The target was imidazole glycerol phosphate synthase subunit HisH from Methanopyri.

Target sequence: MAVVEYGVGNLNSIYRAIKTVGHEPVITDDPEQVRAADAVVLPGVGHFGAAAERLKERGLDDAVLDGVGTVPVLGICLGMQLLMEESMEAPGVEGLGVFEGTCVRLPEGVKVPHMGWNEVRFECKLFEEFDGEMFYFVHSYRVSPENSKIVLGTTEYGEEFPSVIGDEKRRVYGTQFHPEKSGPIGLSLLEKVLEEG

Starting nanobody, numbered sequentially like the target: QVQLVESGGGLVQSGDSLRLSCTASGRTRGIFVYGWYRQAPGKRRELVADIFNNGRIDYADSVKGRFTISRDNTKDTVYLQMNSLKPEDTAVYYCNAEYVRSGRQYWGKGTQVTVSS

The predicted pose of the binder on its target:
Amino acid sequence: MAVVEYGVGNLNSIYRAIKTVGHEPVITDDPEQVRAADAVVLPGVGHFGAAAERLKERGLDDAVLDGVGTVPVLGICLGMQLLMEESMEAPGVEGLGVFEGTCVRLPEGVKVPHMGWNEVRFECKLFEEFDGEMFYFVHSYRVSPENSKIVLGTTEYGEEFPSVIGDEKRRVYGTQFHPEKSGPIGLSLLEKVLEEG
Amino acid sequence: QVQLVESGGGLVQSGDSLRLSCTASGRTRGIFVYGWYRQAPGKRRELVADIFNNGRIDYADSVKGRFTISRDNTKDTVYLQMNSLKPEDTAVYYCNAEYVRSGRQYWGKGTQVTVSS
Repeated sequence: MAVVEYGVGNLNSIYRAIKTVGHEPVITDDPEQVRAADAVVLPGVGHFGAAAERLKERGLDDAVLDGVGTVPVLGICLGMQLLMEESMEAPGVEGLGVFEGTCVRLPEGVKVPHMGWNEVRFECKLFEEFDGEMFYFVHSYRVSPENSKIVLGTTEYGEEFPSVIGDEKRRVYGTQFHPEKSGPIGLSLLEKVLEEG
Repeated sequence: QVQLVESGGGLVQSGDSLRLSCTASGRTRGIFVYGWYRQAPGKRRELVADIFNNGRIDYADSVKGRFTISRDNTKDTVYLQMNSLKPEDTAVYYCNAEYVRSGRQYWGKGTQVTVSS
């Protein structure tokens, strides 16, 4: 199991979470280790443009894409946003393009960043046991998919927005929240994606 | 920018076997699944079998136990071994490839399989 390291964020929480659910993670910036993994976690916090550039510099963008459709792939927070084609946070910079659409800033009239625990309403069978549960969010942008069929869960914060996206056929998922920081329910969701995703 | 070329179709008798081939060329990096589909006259195109990059294989119920999909990873070639053919297997058989980005699909022109009784 590979946790992609591309120079953004502290990976200790996701590393420990994966171990707690019974798997052996490898934190790596080596594309060949990512390609050889039986699951891929794309974590991250920070700026979309910097993250996308670092992935490309290392060939990690292609390595992650090679996992899509082959092994479970999970994007967390910024990692979820990187699954989109682009972001308004960094005009002209391409994401991984797994899903069509962009990322937009949270609306006027709420505190940005959205920081704290919030409910997720799930609309898919894979995650139905988690419907209505609380997860930890910290973000200023959110995905805006072209295709509503990839929306697996939603959250209310000034507006309803996709907090979970995915495609079971391609075995790729994204969460805007941090399952590794969302207590036992977050760990259970993480385990579900890595084992059944 | 992917081209799929099918071959191996023909006219056979009930109970016979055929092997279809599909060769992919062009920018094949990023294809995560190859599939065989078929379309009989007046019917919708239907999935026959899929083979994924990780070795997962799915079959339509109507062909389970008779058809086998396989892949030569070194040649970008996918095969459909069709055994115990029946007249209801008569159709144009299409190769399909699905891309990891945006779910883009590529289709071959098809190869005719005709099974006489």

All structures and mutation effects were computed predictions, and none was measured.

The first round combined Phe52→His in the nanobody's CDR2 with Arg101→Phe and Ser102→Arg in CDR3. Phe52 had grazed target Gly69 and Lys169, while Arg101 and Ser102 had hydrogen-bonded to the backbone of target Leu96 and Val98, respectively. The variant ranked far worse and could not be placed reliably. Phenylalanine cannot reproduce arginine's side-chain hydrogen bond, which may have contributed.

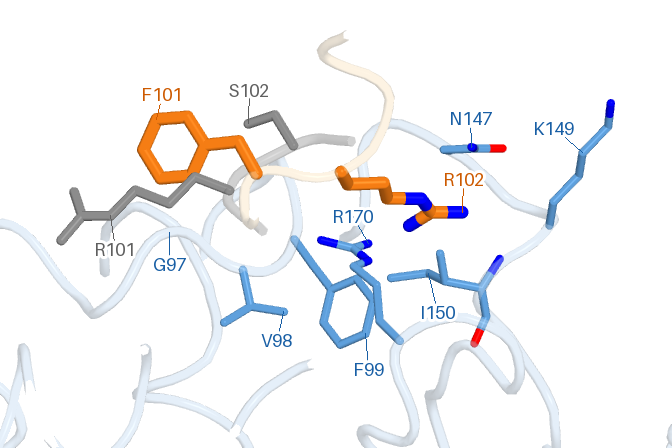
Arg101→Phe and Ser102→Arg, overlaid on the starting pose near target Gly97, Val98 and Arg170, with old side chains gray, new ones orange and target residues blue. In every panel, a dashed line is a polar contact in that particular model; some don't hold up in repeat predictions, and the text doesn't count them.

Next came Arg29→Lys in CDR1, where arginine formed a salt bridge with Asp66 on a target helix, together with Phe52→Asp. This pair ranked far worse, with no dependable binding mode. Lysine retained the charge, so arginine's reach or the aromatic ring at 52 may have mattered.

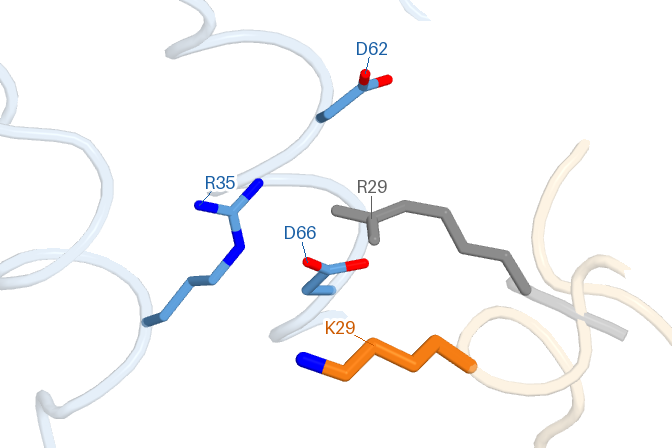
Arg29→Lys near target Arg35, Asp62 and Asp66.

Round three changed the same salt-bridging and lightly contacting residues through Arg29→Asn and Phe52→Leu. Again the design ranked far worse, and its pose was uncertain. Neutral asparagine could not form the salt bridge, although its effect was inseparable from that of leucine.

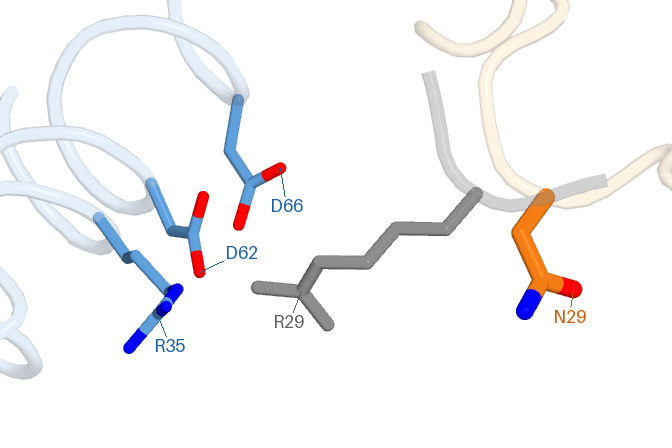
Arg29→Asn near target Arg35, Asp62 and Asp66.

Val100→Trp was then paired with Arg101→Phe. Val100 had rested against target Val68 and made a backbone hydrogen bond to target Arg170, while Arg101 reached target Leu96. The ranking was far worse, and no credible complex emerged. Adjacent aromatic rings may have been too bulky for this stretch of CDR3.

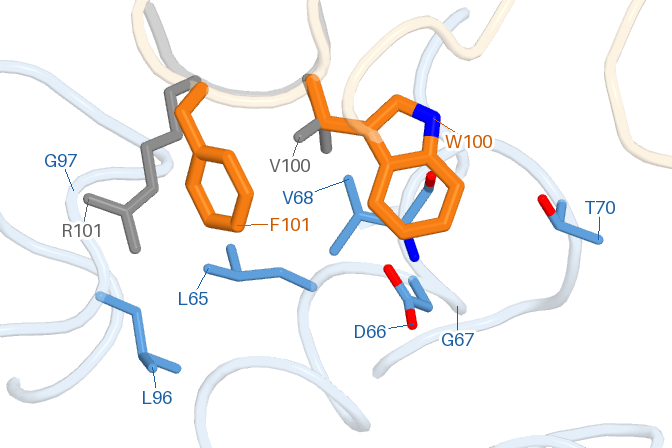
Val100→Trp and Arg101→Phe, overlaid on the starting pose near target Leu65, Val68 and Leu96.

Round five introduced Gly30→Tyr and Phe32→Tyr in CDR1. Gly30 had no persistent contact, whereas Phe32 lay against target Gly69, Lys169 and Arg170. The variant ranked better and became the template for further mutations. Tyr30 hydrogen-bonded to target Asp62 and packed against target Leu65, and Tyr32 kept the earlier packing. The added helix contacts apparently outweighed the loss of Asn54's contacts with target Thr70 and Arg101's bond to target Leu96.

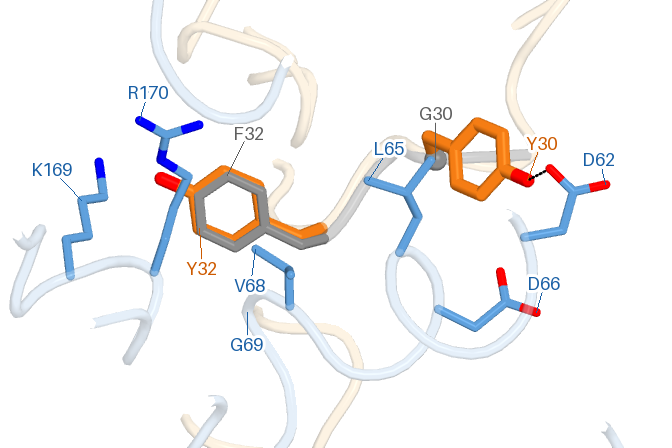
Gly30→Tyr and Phe32→Tyr near target Asp62, Leu65, Gly69 and Arg170.

Tyr30→Arg altered that helix contact, while Gly103→Arg replaced a CDR3 residue that only brushed target Arg170. Together they ranked far worse, leaving the pose unresolved. Loss of the ring against target Leu65, or a positive charge near target Arg170, could have been responsible.

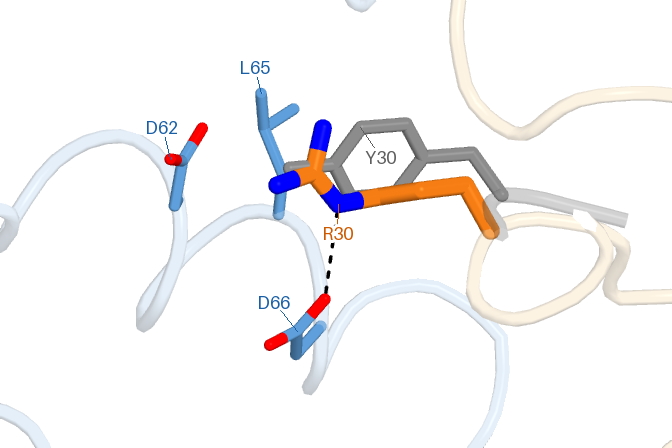
Tyr30→Arg near target Asp62, Leu65 and Asp66.

Round seven combined Arg29→Lys with Tyr32→Asp. Arg29 had bridged to target Asp66 near the like-charged target Arg35, and Tyr32 had covered target Gly69, Lys169 and Arg170. The result ranked far worse, without a trustworthy pose. Aspartate complemented the basic loop in charge but probably offered too little packing surface, and Lys29 was also suspect.

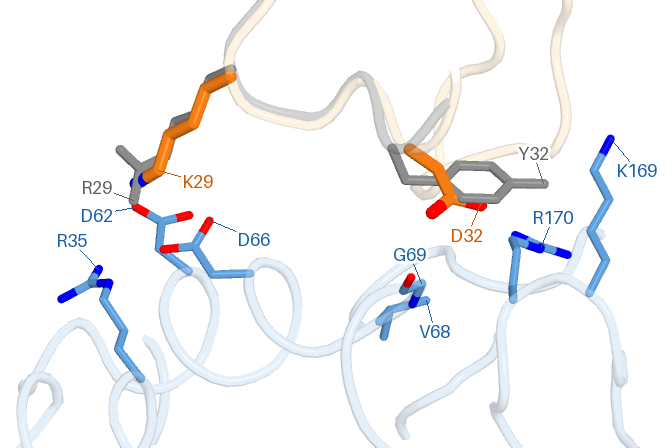
Arg29→Lys and Tyr32→Asp, overlaid on the template's pose near target Asp66, Gly69 and Arg170.

Val100→Gln and Ser102→Lys followed, replacing the valine against target Val68 and the serine that bonded to target Gly97 and Val98 and touched target Glu100. The ranking was about level, and the template was kept. Gln100 added hydrogen bonds to the backbone of target Leu65, Asp66 and Val68, and Lys102 formed a salt bridge with target Glu85. Both retained their main-chain bonds, but Tyr30 lost its helix contacts, perhaps cancelling the gains.

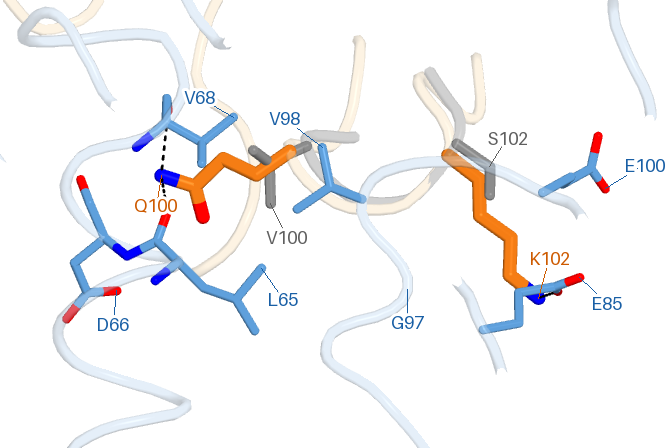
Val100→Gln and Ser102→Lys near target Leu65, Val68, Glu85 and Val98.

In round nine, Tyr30→Met changed the residue bonded to target Asp62, and Arg101→Gln changed one lying against target Leu65 and Gly97. This design ranked worse. Both replacements still packed, and Gln101 bonded to the backbone of target Leu96, but Met30 made no hydrogen bond to target Asp62. Losing the tyrosine hydroxyl or the charge at 101 may explain the decline.

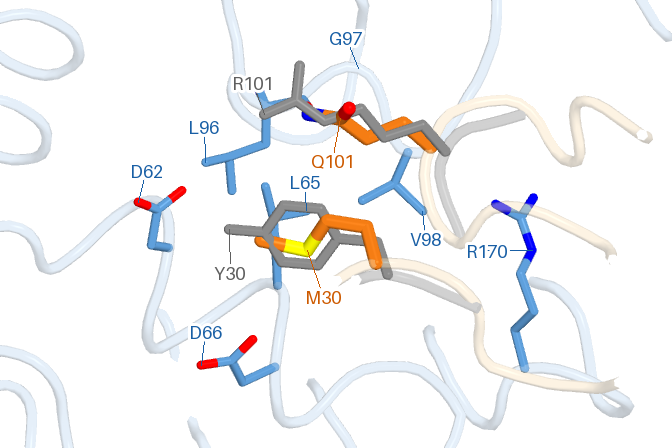
Tyr30→Met and Arg101→Gln near target Asp62, Leu65 and Leu96.

Arg29→Leu, Glu98→Tyr and Val100→Ile replaced the partners of target Asp66, Lys169 and Val68, respectively. The combination ranked far worse and yielded no convincing placement. Removing the salt bridges at both 29 and 98 seemed a likelier cause than enlarging the valine slightly.

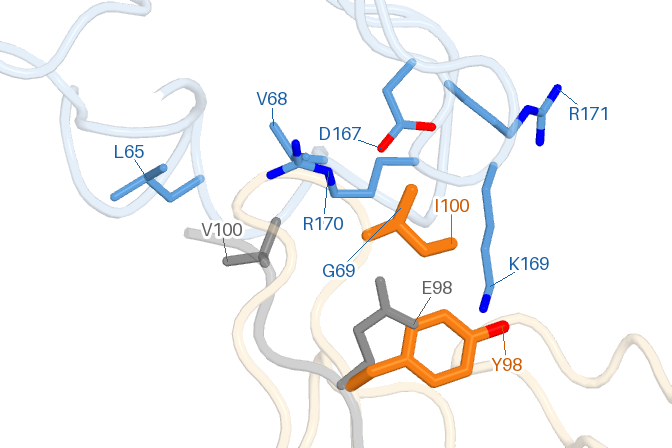
Glu98→Tyr and Val100→Ile, overlaid on the template's pose near target Val68, Lys169 and Arg170.

Round eleven applied Tyr32→Phe to the ring over target Gly69, Lys169 and Arg170, and Arg101→Lys beside target Leu65 and Gly97. The ranking was essentially unchanged, so neither was retained. Both replacements preserved the packing. The hydroxyl at 32 thus appeared dispensable, pointing to Tyr30 as the main source of the round-five gain.

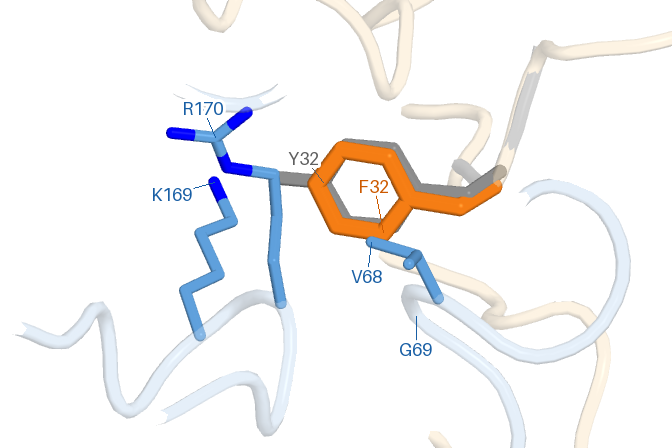
Tyr32→Phe near target Gly69, Lys169 and Arg170.

The next round made Thr28→Ile, Ser102→Gly and Arg104→Lys. Of the original residues, only Ser102 had steadily touched the target, at Gly97, Val98 and Glu100. The variant ranked better, and all three mutations entered the template. Gly102 kept the backbone pairing with target Gly97 and Val98, while Ile28 and Lys104 made no lasting contact. Asn54 again touched target Thr70 and Arg101 regained its bond to target Leu96, but these contacts did not clearly explain the gain.

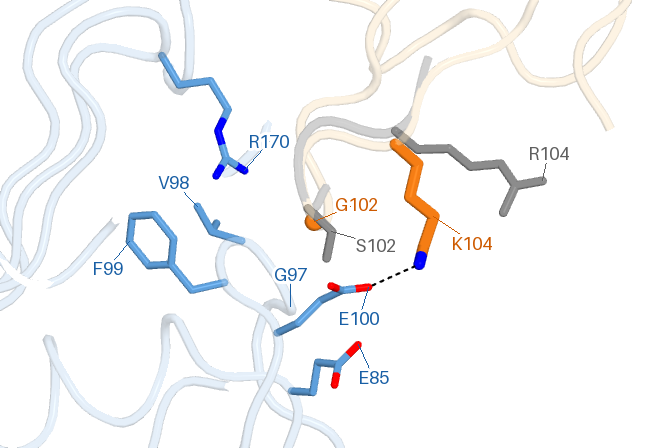
Ser102→Gly and Arg104→Lys near target Gly97, Val98 and Glu100.

Tyr30→Thr and Val100→Thr changed two residues that packed against target Leu65, the former also bonding to target Asp62 and the latter touching target Val68. The pair ranked far worse, and no reliable complex was predicted. Threonine was probably too short at 30 and may have packed less well than valine at 100.

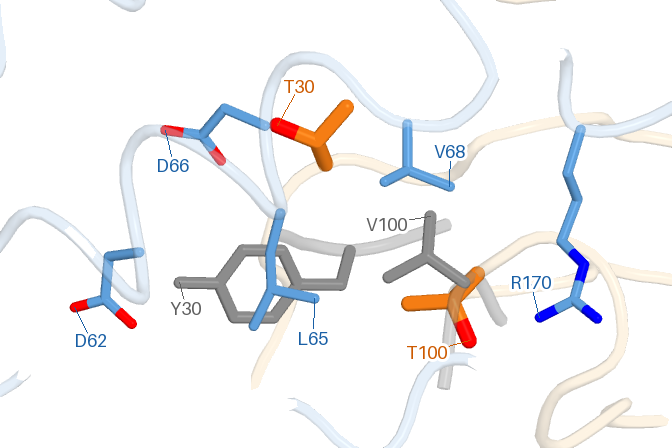
Tyr30→Thr and Val100→Thr, overlaid on the template's pose near target Asp62, Leu65 and Val68.

Round fourteen combined Glu98→Ser, Arg101→Asp and Gly103→Pro. Glu98 had paired with target Lys169, Arg101 had contacted target Leu65, Leu96 and Gly97, and Gly103 had skimmed target Val98 and Arg170. These changes ranked far worse, with an ill-defined pose. The lost salt bridge, the reversed charge and a stiffer loop were all plausible causes.

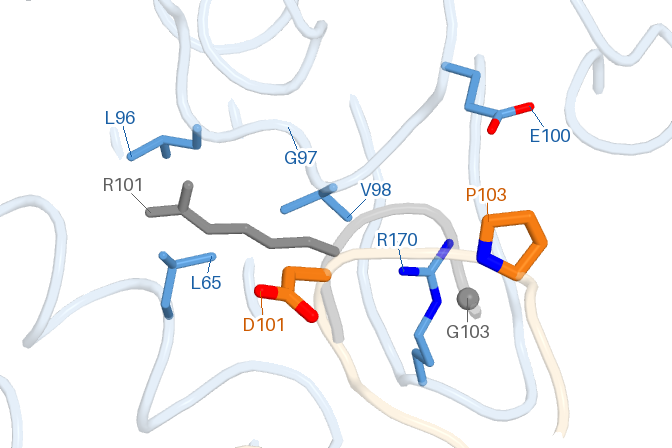
Arg101→Asp and Gly103→Pro near target Leu65, Leu96, Val98 and Arg170.

Tyr30→Val and Tyr32→Gln replaced the CDR1 rings facing target Asp62 and Leu65 and target Gly69, Lys169 and Arg170, respectively. A far worse ranking followed, and the nanobody's position was uncertain. Neither replacement was likely to supply a comparable broad packing surface.

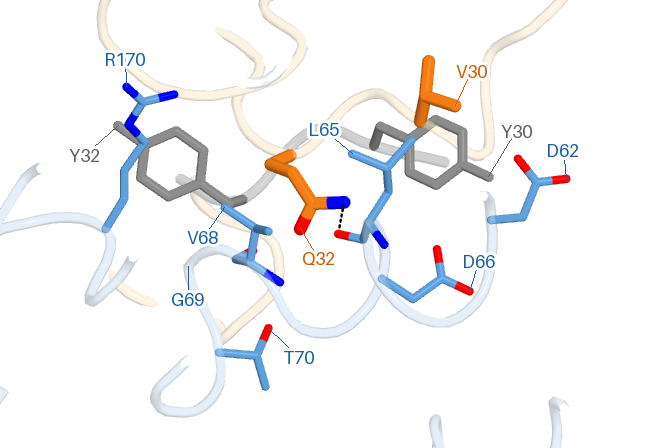
Tyr30→Val and Tyr32→Gln near target Asp62, Leu65, Gly69 and Arg170.

Round sixteen introduced Asp50→Gln in CDR2 and Tyr99→Asp in CDR3. Asp50 had formed a salt bridge with target Lys169, whereas Tyr99 had no steady partner. The design ranked far better and became the template. Gln50 hydrogen-bonded to target Lys169, Asp99 made no stable contact, and Arg101's bond to target Leu96 disappeared. The contacts did not explain so large a gain. A neutral amide may have sat more comfortably near the nanobody's Glu98, which engaged the same lysine, or Asp99 may have influenced the loop's shape.

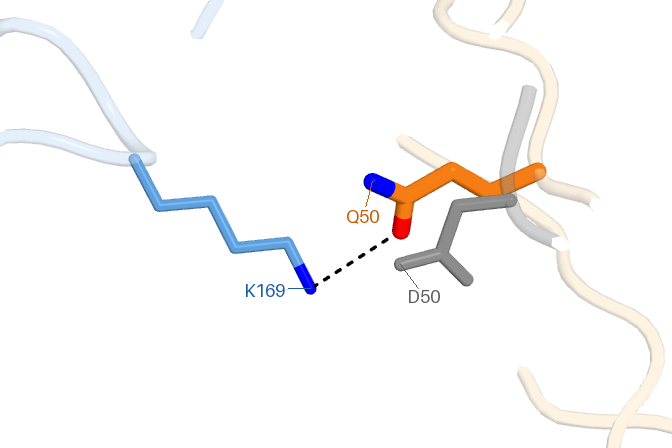
Asp50→Gln beside target Lys169.

Val100→Gly, Arg101→Ser and Gly103→Arg were then combined. Val100 and Arg101 had together covered target Leu65, Val68 and Gly97, while Gly103 lay at the edge of target Val98 and Arg170. The variant ranked far worse and lacked a well-supported pose. Shortening both packing side chains probably left the patch uncovered, and Arg103 may have been repelled by target Arg170.

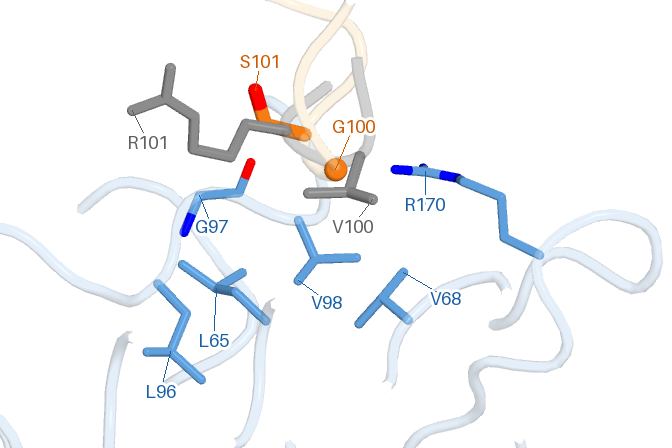
Val100→Gly and Arg101→Ser near target Leu65, Val68 and Gly97.

Round eighteen paired Arg29→Lys with Gly102→Thr. Arg29 now bridged to both target Asp62 and Asp66, and Gly102 paired with the backbone of target Gly97 and Val98. This too ranked far worse, with no secure placement. Lysine may have been unable to span the aspartates. Since position 102 had accommodated lysine, any penalty from threonine more likely reflected branching than size.

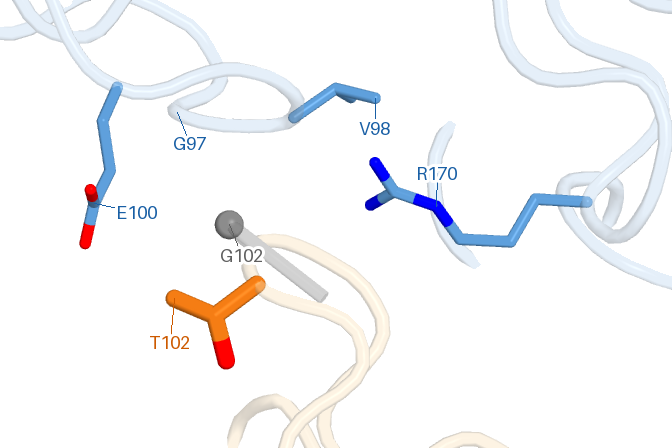
Gly102→Thr near target Gly97, Val98 and Glu100.

The best design was that of round sixteen, which ranked far better than the start and had a confidently predicted interface. It carried Thr28→Ile, Gly30→Tyr, Phe32→Tyr, Asp50→Gln, Tyr99→Asp, Ser102→Gly and Arg104→Lys.

Final sequence: QVQLVESGGGLVQSGDSLRLSCTASGRIRYIYVYGWYRQAPGKRRELVAQIFNNGRIDYADSVKGRFTISRDNTKDTVYLQMNSLKPEDTAVYYCNAEDVRGGKQYWGKGTQVTVSS

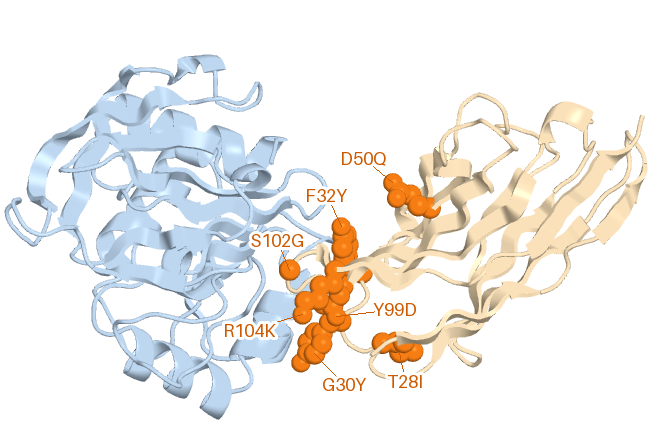
The final complex, with the target pale blue, the nanobody pale orange and side chains differing from the start shown as orange spheres.

Overall, the predictions favored a nanobody that gripped the target's Asp62–Asp66 helix with arginine at 29 for salt bridges and tyrosine at 30 for hydrogen bonding and packing. Position 32 suited an aromatic ring, tyrosine or phenylalanine, over target Gly69 and Arg170. Target Lys169 was best served by Glu98, Gln50 and Phe52, with Asp99 accompanying the glutamine, while Asn54 bonded to target Thr70. In CDR3, the predictions favored valine at 100 against target Leu65 and Val68, a long basic side chain at 101, and glycine at 102 pairing with the backbone of target Gly97 and Val98. Glutamine at 100 and lysine at 102 were tolerated together.

The predictions disfavored replacing Arg29, even with lysine, removing the rings at 30, 32 or 52, losing Glu98, putting aromatic or short side chains at 100 and 101, and replacing Gly103. Because every round combined mutations, these preferences remained inferences about individual positions.